A phenylalanine sits among the strands of this binding site, sharing the surface with isoleucines, arginines and acidic side chains. It belongs to our target, a gene transfer agent protein from Hyphomicrobiales, shown here as what may be a single domain.

Target sequence: MDPIHELRAAVITRLKADEGVKSFVVSRVYDRPPGGTLTPPYITMGPADAITDDADCIDGLEVTMQIDCWSWGSNEAYGSAEVSKLSGAVRAALHEAEIALPTNALAILRHRITRYQRESDGVTNRAIVSITAFVEVN

Starting minibinder, 83 residues long: NDLDDDGLTPEQRAEFDEAYRALWQYYFYLRKEDGLSPEEARKVARYVFTELAKQGKLDLLGENSEDVKAYAEEKIEELRRAQ

Computed backbone of the complex, before any changes:
Amino acid sequence: MDPIHELRAAVITRLKADEGVKSFVVSRVYDRPPGGTLTPPYITMGPADAITDDADCIDGLEVTMQIDCWSWGSNEAYGSAEVSKLSGAVRAALHEAEIALPTNALAILRHRITRYQRESDGVTNRAIVSITAFVEVN
Amino acid sequence: NDLDDDGLTPEQRAEFDEAYRALWQYYFYLRKEDGLSPEEARKVARYVFTELAKQGKLDLLGENSEDVKAYAEEKIEELRRAQ
């Protein structure tokens, strides 16, 4: 099974199960968001890439994966407070998490960086969460 | 920009990236040379990393120093007693 596919699916499952993340998004964690009107806040899976990192008889893969948090509205969603709290919950759910993959082995998962921005519409708040995973390919 | 959202300079971020890459390489060492299972290697590598981080000695991880070997042996013995 493709390691990036397994990792993305496992990350989605982990985020949907995490109580801190659920308190903001309920189950709104998407690989591809549904059509129509979206209800903020929500999470979308972003780009991923992988670099081969092998040792002799052990195949390894360094995966970088982006996760986007989206927020807009009133109160804490008017500014960046809601999106900052949501991305913090995402980081807490994933940093050094022990997650079983179906066929491969996740050795290390870590948060690398979060960047915040307001979209060009002037109202949508986005947190761009980058994680790095070291995966043993089986 | 010189800083990202967590206040780290480019140099500090590079140090953390390097430390985690050394952790990953040490995991491979434990898997290959010591024959640990993935679960055992993950637990041992994380323990060693944490103990070195507490002492500001993460640079020793990549060199498999005496401190690294001592922490690894301690954790391996703990895991075997729990079985």

Every structure and binding effect here is inferred by computation, and none is measured. Each design applies swaps to the best binder so far, called the reference.

## Design 1: W24A

Q: If the W24A variant were made, would it lose grip on the target?

A: No, its predicted grip tightens. On binder helix 1, W24 hydrogen-bonds to target D53 and rests against G60, A107, I108, F134 and V135. Alanine keeps only F134, but binder R21 now meets target F134, and binder Y27 and F28 settle against target E136. Removing bulk may let these neighbours approach. W24A joins the reference.

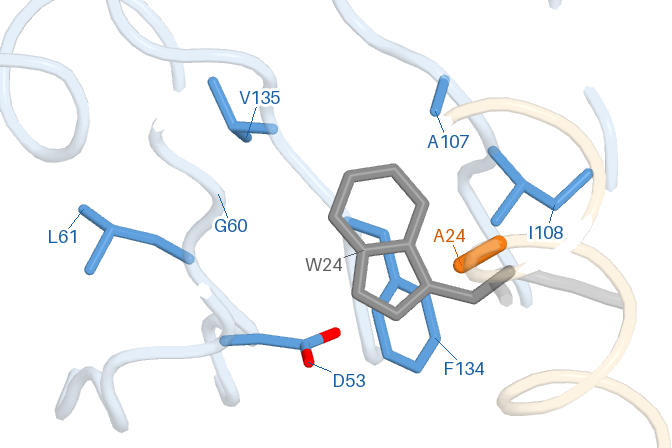
W24A, with the old side chain gray, the new one orange, and target residues including D53 and F134 blue. Dashes in these pictures mark polar contacts in a single prediction; the text goes by what most predictions agree on, which may be fewer bonds.

## Design 2: D5L/R21M

Q: How does D5L/R21M affect binding?

A: Very unfavourably in the model, so the reference stands. In the binder's opening loop, leucine gives up D5's salt bridge to target R91 and its packing against T114 and Y116. On helix 1, methionine loses R21's bridge to target E62 and only grazes F134. Either swap could be responsible.

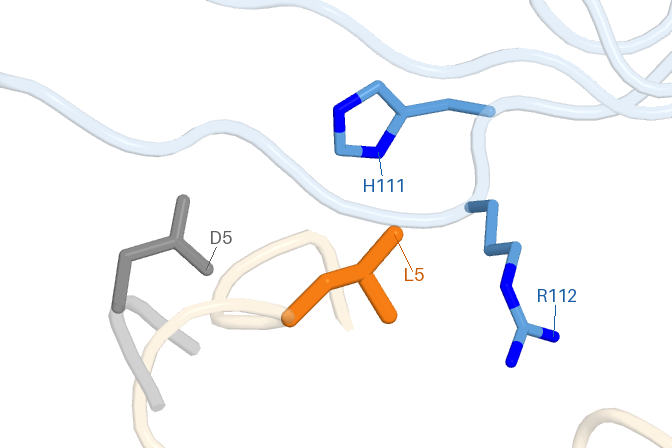
D5L near target H111 and R112, with the old binder laid onto the new pose.

## Design 3: D17E/Y20N/F28L/R31H

Q: Is D17E/Y20N/F28L/R31H going to bind worse?

A: Yes, far worse by prediction. Along the reference's helix 1, D17 pairs with target R110 and R112, Y20 hydrogen-bonds to target H95 and E96, F28 lies against target I58, and R31 pairs with target E136. The variant cannot be placed reliably, so its contacts are unknown.

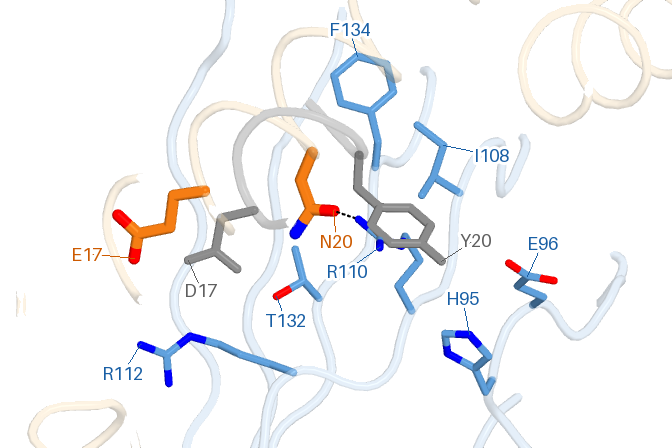
Y20N and D17E near target H95, E96, R110 and R112.

## Design 4: D6E/D17Q/F28H/K32N

Q: Might D6E/D17Q/F28H/K32N be expected to bind more poorly?

A: Yes, much poorer binding is expected. Binder D6 and K32 only skim the target. D17Q, however, removes the charge facing target R110 and R112, and F28H makes the ring beside target I58 more polar. These seem likelier causes, though there is no trustworthy pose to check.

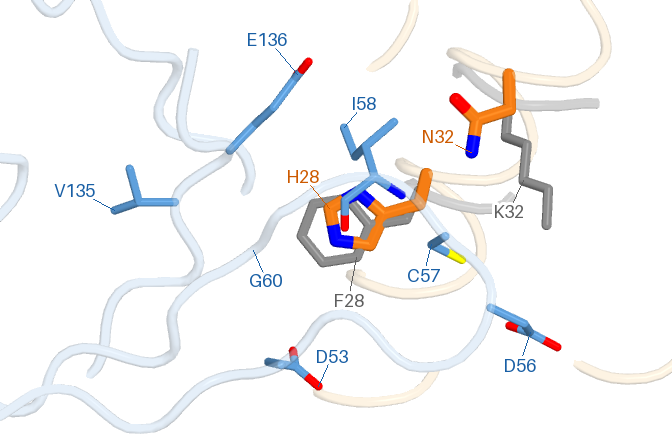
F28H and K32N near target D56, I58, G60 and E136.

## Design 5: R46K

Q: Would R46K loosen the binder's grip?

A: No, its modelled grip stays about the same. On helix 2, R46 forms salt bridges with target E96 and E98 and hydrogen-bonds to E96's backbone. Lysine keeps just the E96 bridge, which apparently suffices. The reference retains arginine.

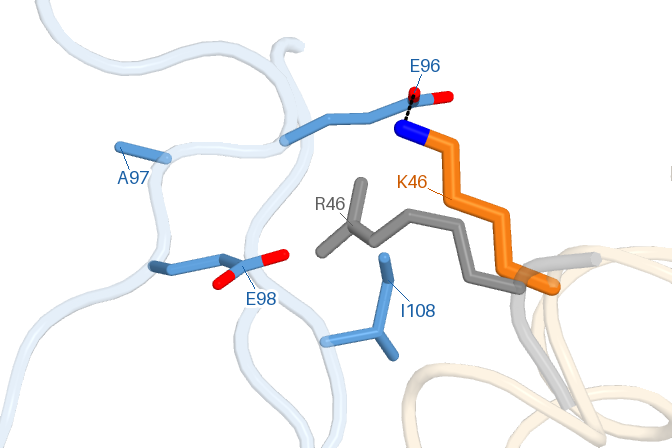
R46K beside target E96 and E98.

## Design 6: R31H

Q: What is the effect of R31H on binding?

A: Unfavourable: predicted binding suffers. Binder R31 lies against target E136 and pairs with its charge, whereas the shorter, mostly neutral histidine hardly reaches it. Binder Y27 also loses its hydrogen bond to E136, and binder Y20 its packing with target I108, so the cost may be shared.

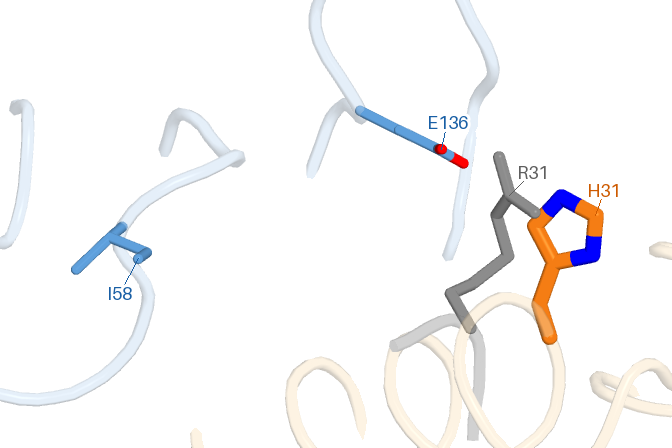
R31H beside target I58 and E136.

## Design 7: Y20F

Q: Is Y20F going to bind worse?

A: Yes, its computed binding is far worse. The ring still rests on target I108 and R110, but without the hydroxyl it cannot hydrogen-bond to H95 and E96. Binder Y27 also stops packing against target E136. The tyrosine's polar tip seems to matter greatly in this reference.

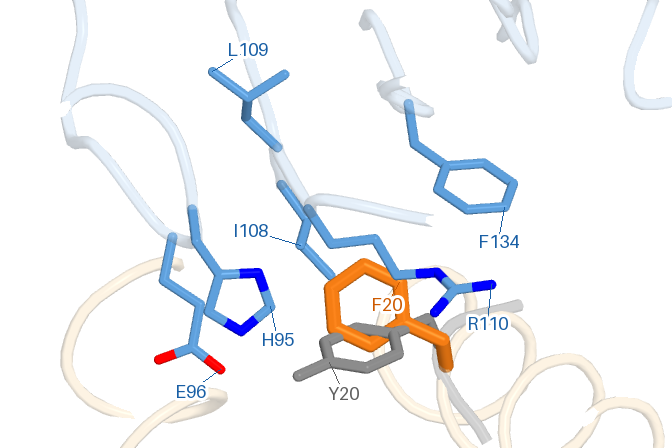
Y20F among target H95, E96, I108 and R110.

## Design 8: D5T/D6H/R21H/R42L

Q: Might D5T/D6H/R21H/R42L bind more poorly?

A: Yes, far poorer binding is expected, and no dependable pose emerges. The swaps remove the charges that pair binder D5 with target R91 and binder R21 with target E62. On helix 2, leucine cannot reproduce R42's hydrogen bond to the backbone of target L106. Their separate costs are unclear.

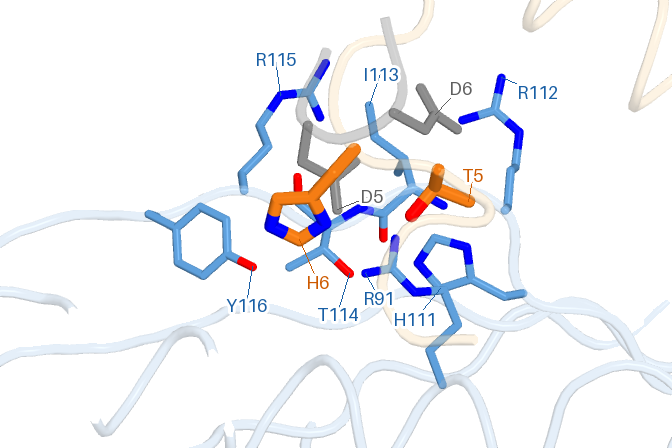
D5T and D6H near target R91, R112 and T114, with the variant laid onto the earlier design's pose.

## Design 9: D5T

Q: Would D5T alone cost the binder grip?

A: No, predicted grip is about unchanged. Threonine loses the salt bridge to target R91 but still sits against T114 and Y116. That bridge looks dispensable, suggesting that design 8's drop involves its other swaps. The reference keeps D5.

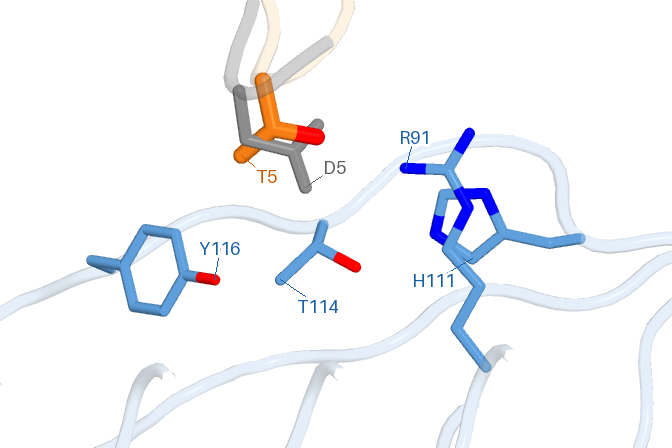
D5T near target R91, T114 and Y116.

## Design 10: R21L/R31M

Q: What does R21L/R31M do to binding?

A: Modelled binding suffers badly. These helix 1 arginines pair with target E62 and E136, respectively, and their nonpolar replacements offer the glutamates no countercharge. That is a plausible cause, although the variant's position on the target is uncertain.

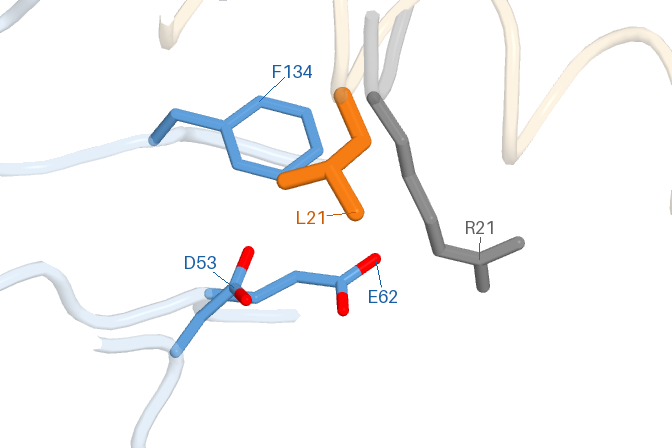
R21L near target D53, E62 and F134.

## Design 11: Y20E

Q: Is Y20E going to bind worse?

A: Yes, far worse in the prediction, which finds no convincing pose. Glutamate removes the ring that covers target I108 and R110, and it could bring a repelling charge near target E96.

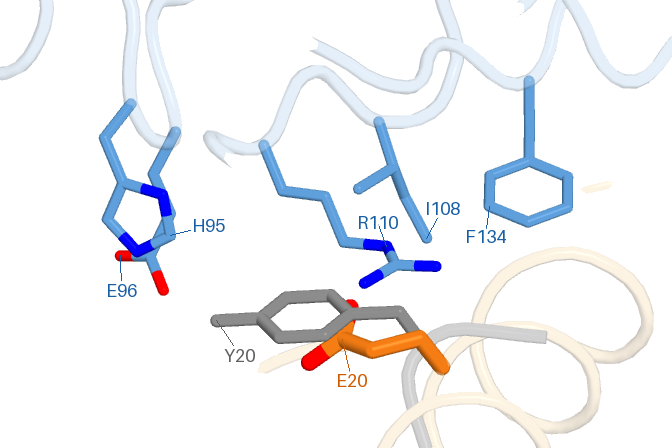
Y20E near target E96, I108 and R110.

## Design 12: R21K/L23R

Q: Might R21K/L23R be expected to bind more poorly?

A: No, it is predicted to bind far better, and becomes the reference. On helix 1, R23 preserves leucine's contact with target I108 and adds a salt bridge to E96. Binder K21 stays against target F134 but loses the E62 bridge. Hydrogen bonds also disappear from binder Y20 and R46 to target E96, and from binder R42 to target L106. Arginine's nonpolar stem and charged tip seem well matched to I108 and E96, though neither swap is tested alone.

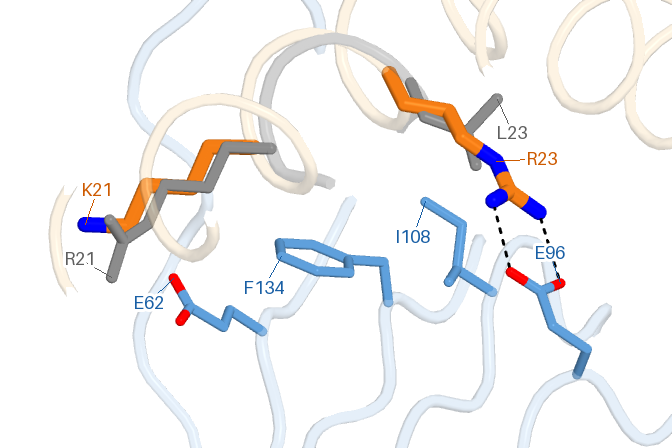
R21K and L23R with target E62, E96, I108 and F134.

## Design 13: F16L/A24W/F28K/Y29L

Q: If F16L/A24W/F28K/Y29L were made, would it lose grip?

A: No, its computed grip tightens, and all four helix 1 swaps enter the reference. The restored W24 reaches target G60, A107 and E136 as well as F134. K28 trades phenylalanine's packing against target C57, G60 and E136 for a salt bridge to D53 and contact with I58, which binder R31 now touches too. Binder position 16 stays marginal, and 29 makes no lasting contact. Since removing tryptophan helps in design 1, its value may depend on its neighbours, or the other swaps may outweigh its cost.

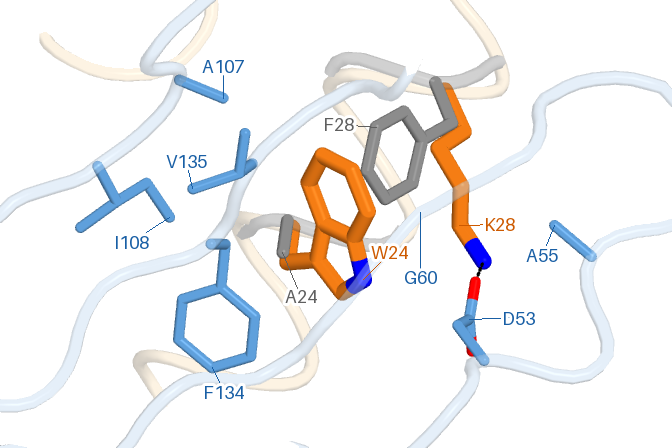
A24W and F28K with target D53, G60, A107 and F134.

## Design 14: L16F/R46K

Q: How does L16F/R46K affect binding?

A: Predicted binding is essentially unaltered, and the reference stands. Either residue at binder position 16 only brushes target R110. K46 loses the salt bridges to target E96 and E98, suggesting they are expendable here, perhaps because binder R23 also pairs with E96.

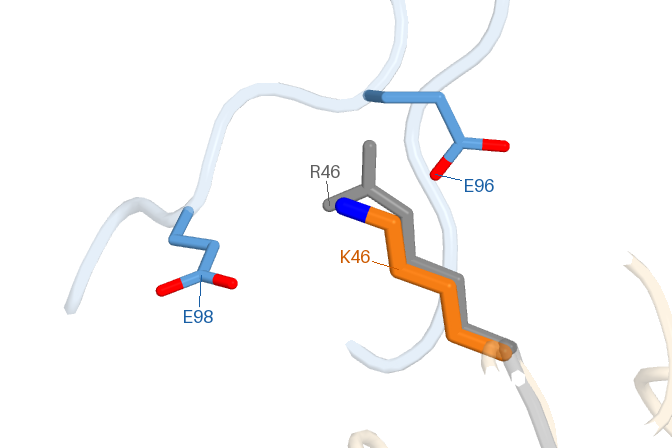
R46K with target E96 and E98.

## Design 15: D5A

Q: Is D5A going to bind worse?

A: No, about equally in the model. Alanine retains contact with target Y116 while giving up hydrogen bonding and packing with T114, and binder R13 ends up near the like charge of target R110. These changes appear to cost little overall. D5 stays in the reference.

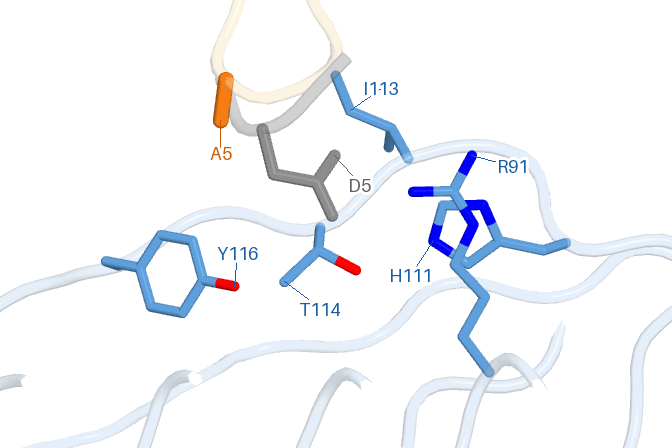
D5A near target T114 and Y116.

## Design 16: Y20K/K28F

Q: Might Y20K/K28F bind more poorly?

A: Yes, much poorer binding is expected. Binder position 20 leaves target I108 and R110 for F134, while F28 touches target I58 and E136 but forfeits the D53 bridge. The whole binder shifts, losing contacts at target I113 and T114. Earlier references tolerate F28, so losing Y20 is the likelier cause.

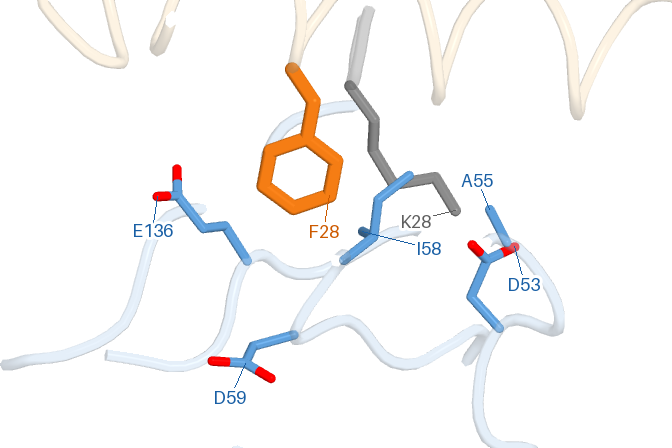
K28F near target D53, I58 and E136.

## Design 17: D4Y/D17K/R23K/Y27L

Q: Would D4Y/D17K/R23K/Y27L loosen the binder's grip?

A: Yes, predicted grip loosens sharply, leaving no reliable pose. D4Y removes the loop charge paired with target R115, and D17K puts a positive charge opposite target R110 and R112. R23K shortens the reach toward target E96, while Y27L removes a hydrogen-bond partner of target E136. The charge reversal looks especially harmful, but it is not isolated.

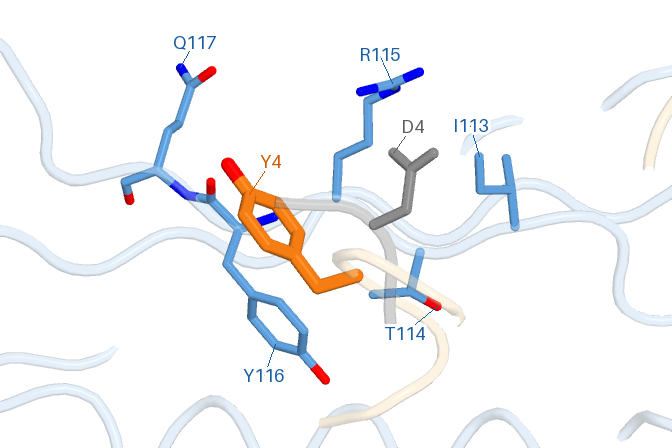
D4Y near target I113 and R115, with the variant laid onto the earlier design's pose.

## What this target wants

The best binder is design 13, predicted to bind far better than the start. Its net swaps are F16L/R21K/L23R/F28K/Y29L.

Final sequence: NDLDDDGLTPEQRAELDEAYKARWQYYKLLRKEDGLSPEEARKVARYVFTELAKQGKLDLLGENSEDVKAYAEEKIEELRRAQ

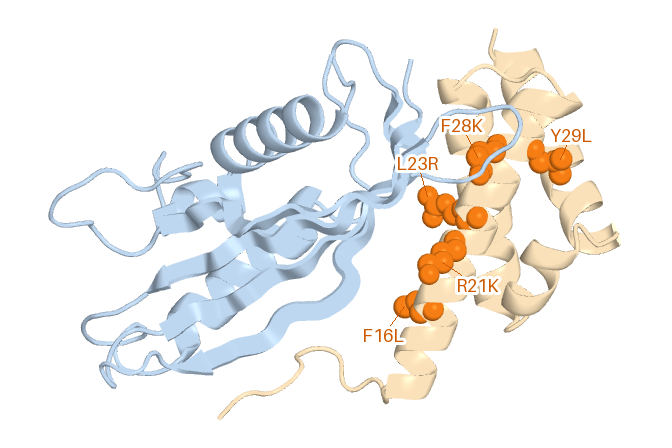
The final complex, with the target pale blue, the binder pale orange, and side chains that differ from the start as orange spheres.

The predictions favor an interface carried by binder helix 1. Single swaps give the clearest support to tyrosine at 20, over target I108 and R110, and arginine at 31, against target E136.

Grouped swaps suggest aspartate at 17 for target R110 and R112, lysine at 21 for F134, arginine at 23 for E96 and I108, tyrosine at 27 for E136, and lysine at 28 for D53. Binder position 24 accommodates alanine or tryptophan, depending on context. Outside this helix there is some freedom: position 5 accepts threonine or alanine, and 46 accepts lysine.

The predictions argue against replacing binder Y20, even with phenylalanine, and against removing or reversing the charges at binder positions 17, 21 and 31.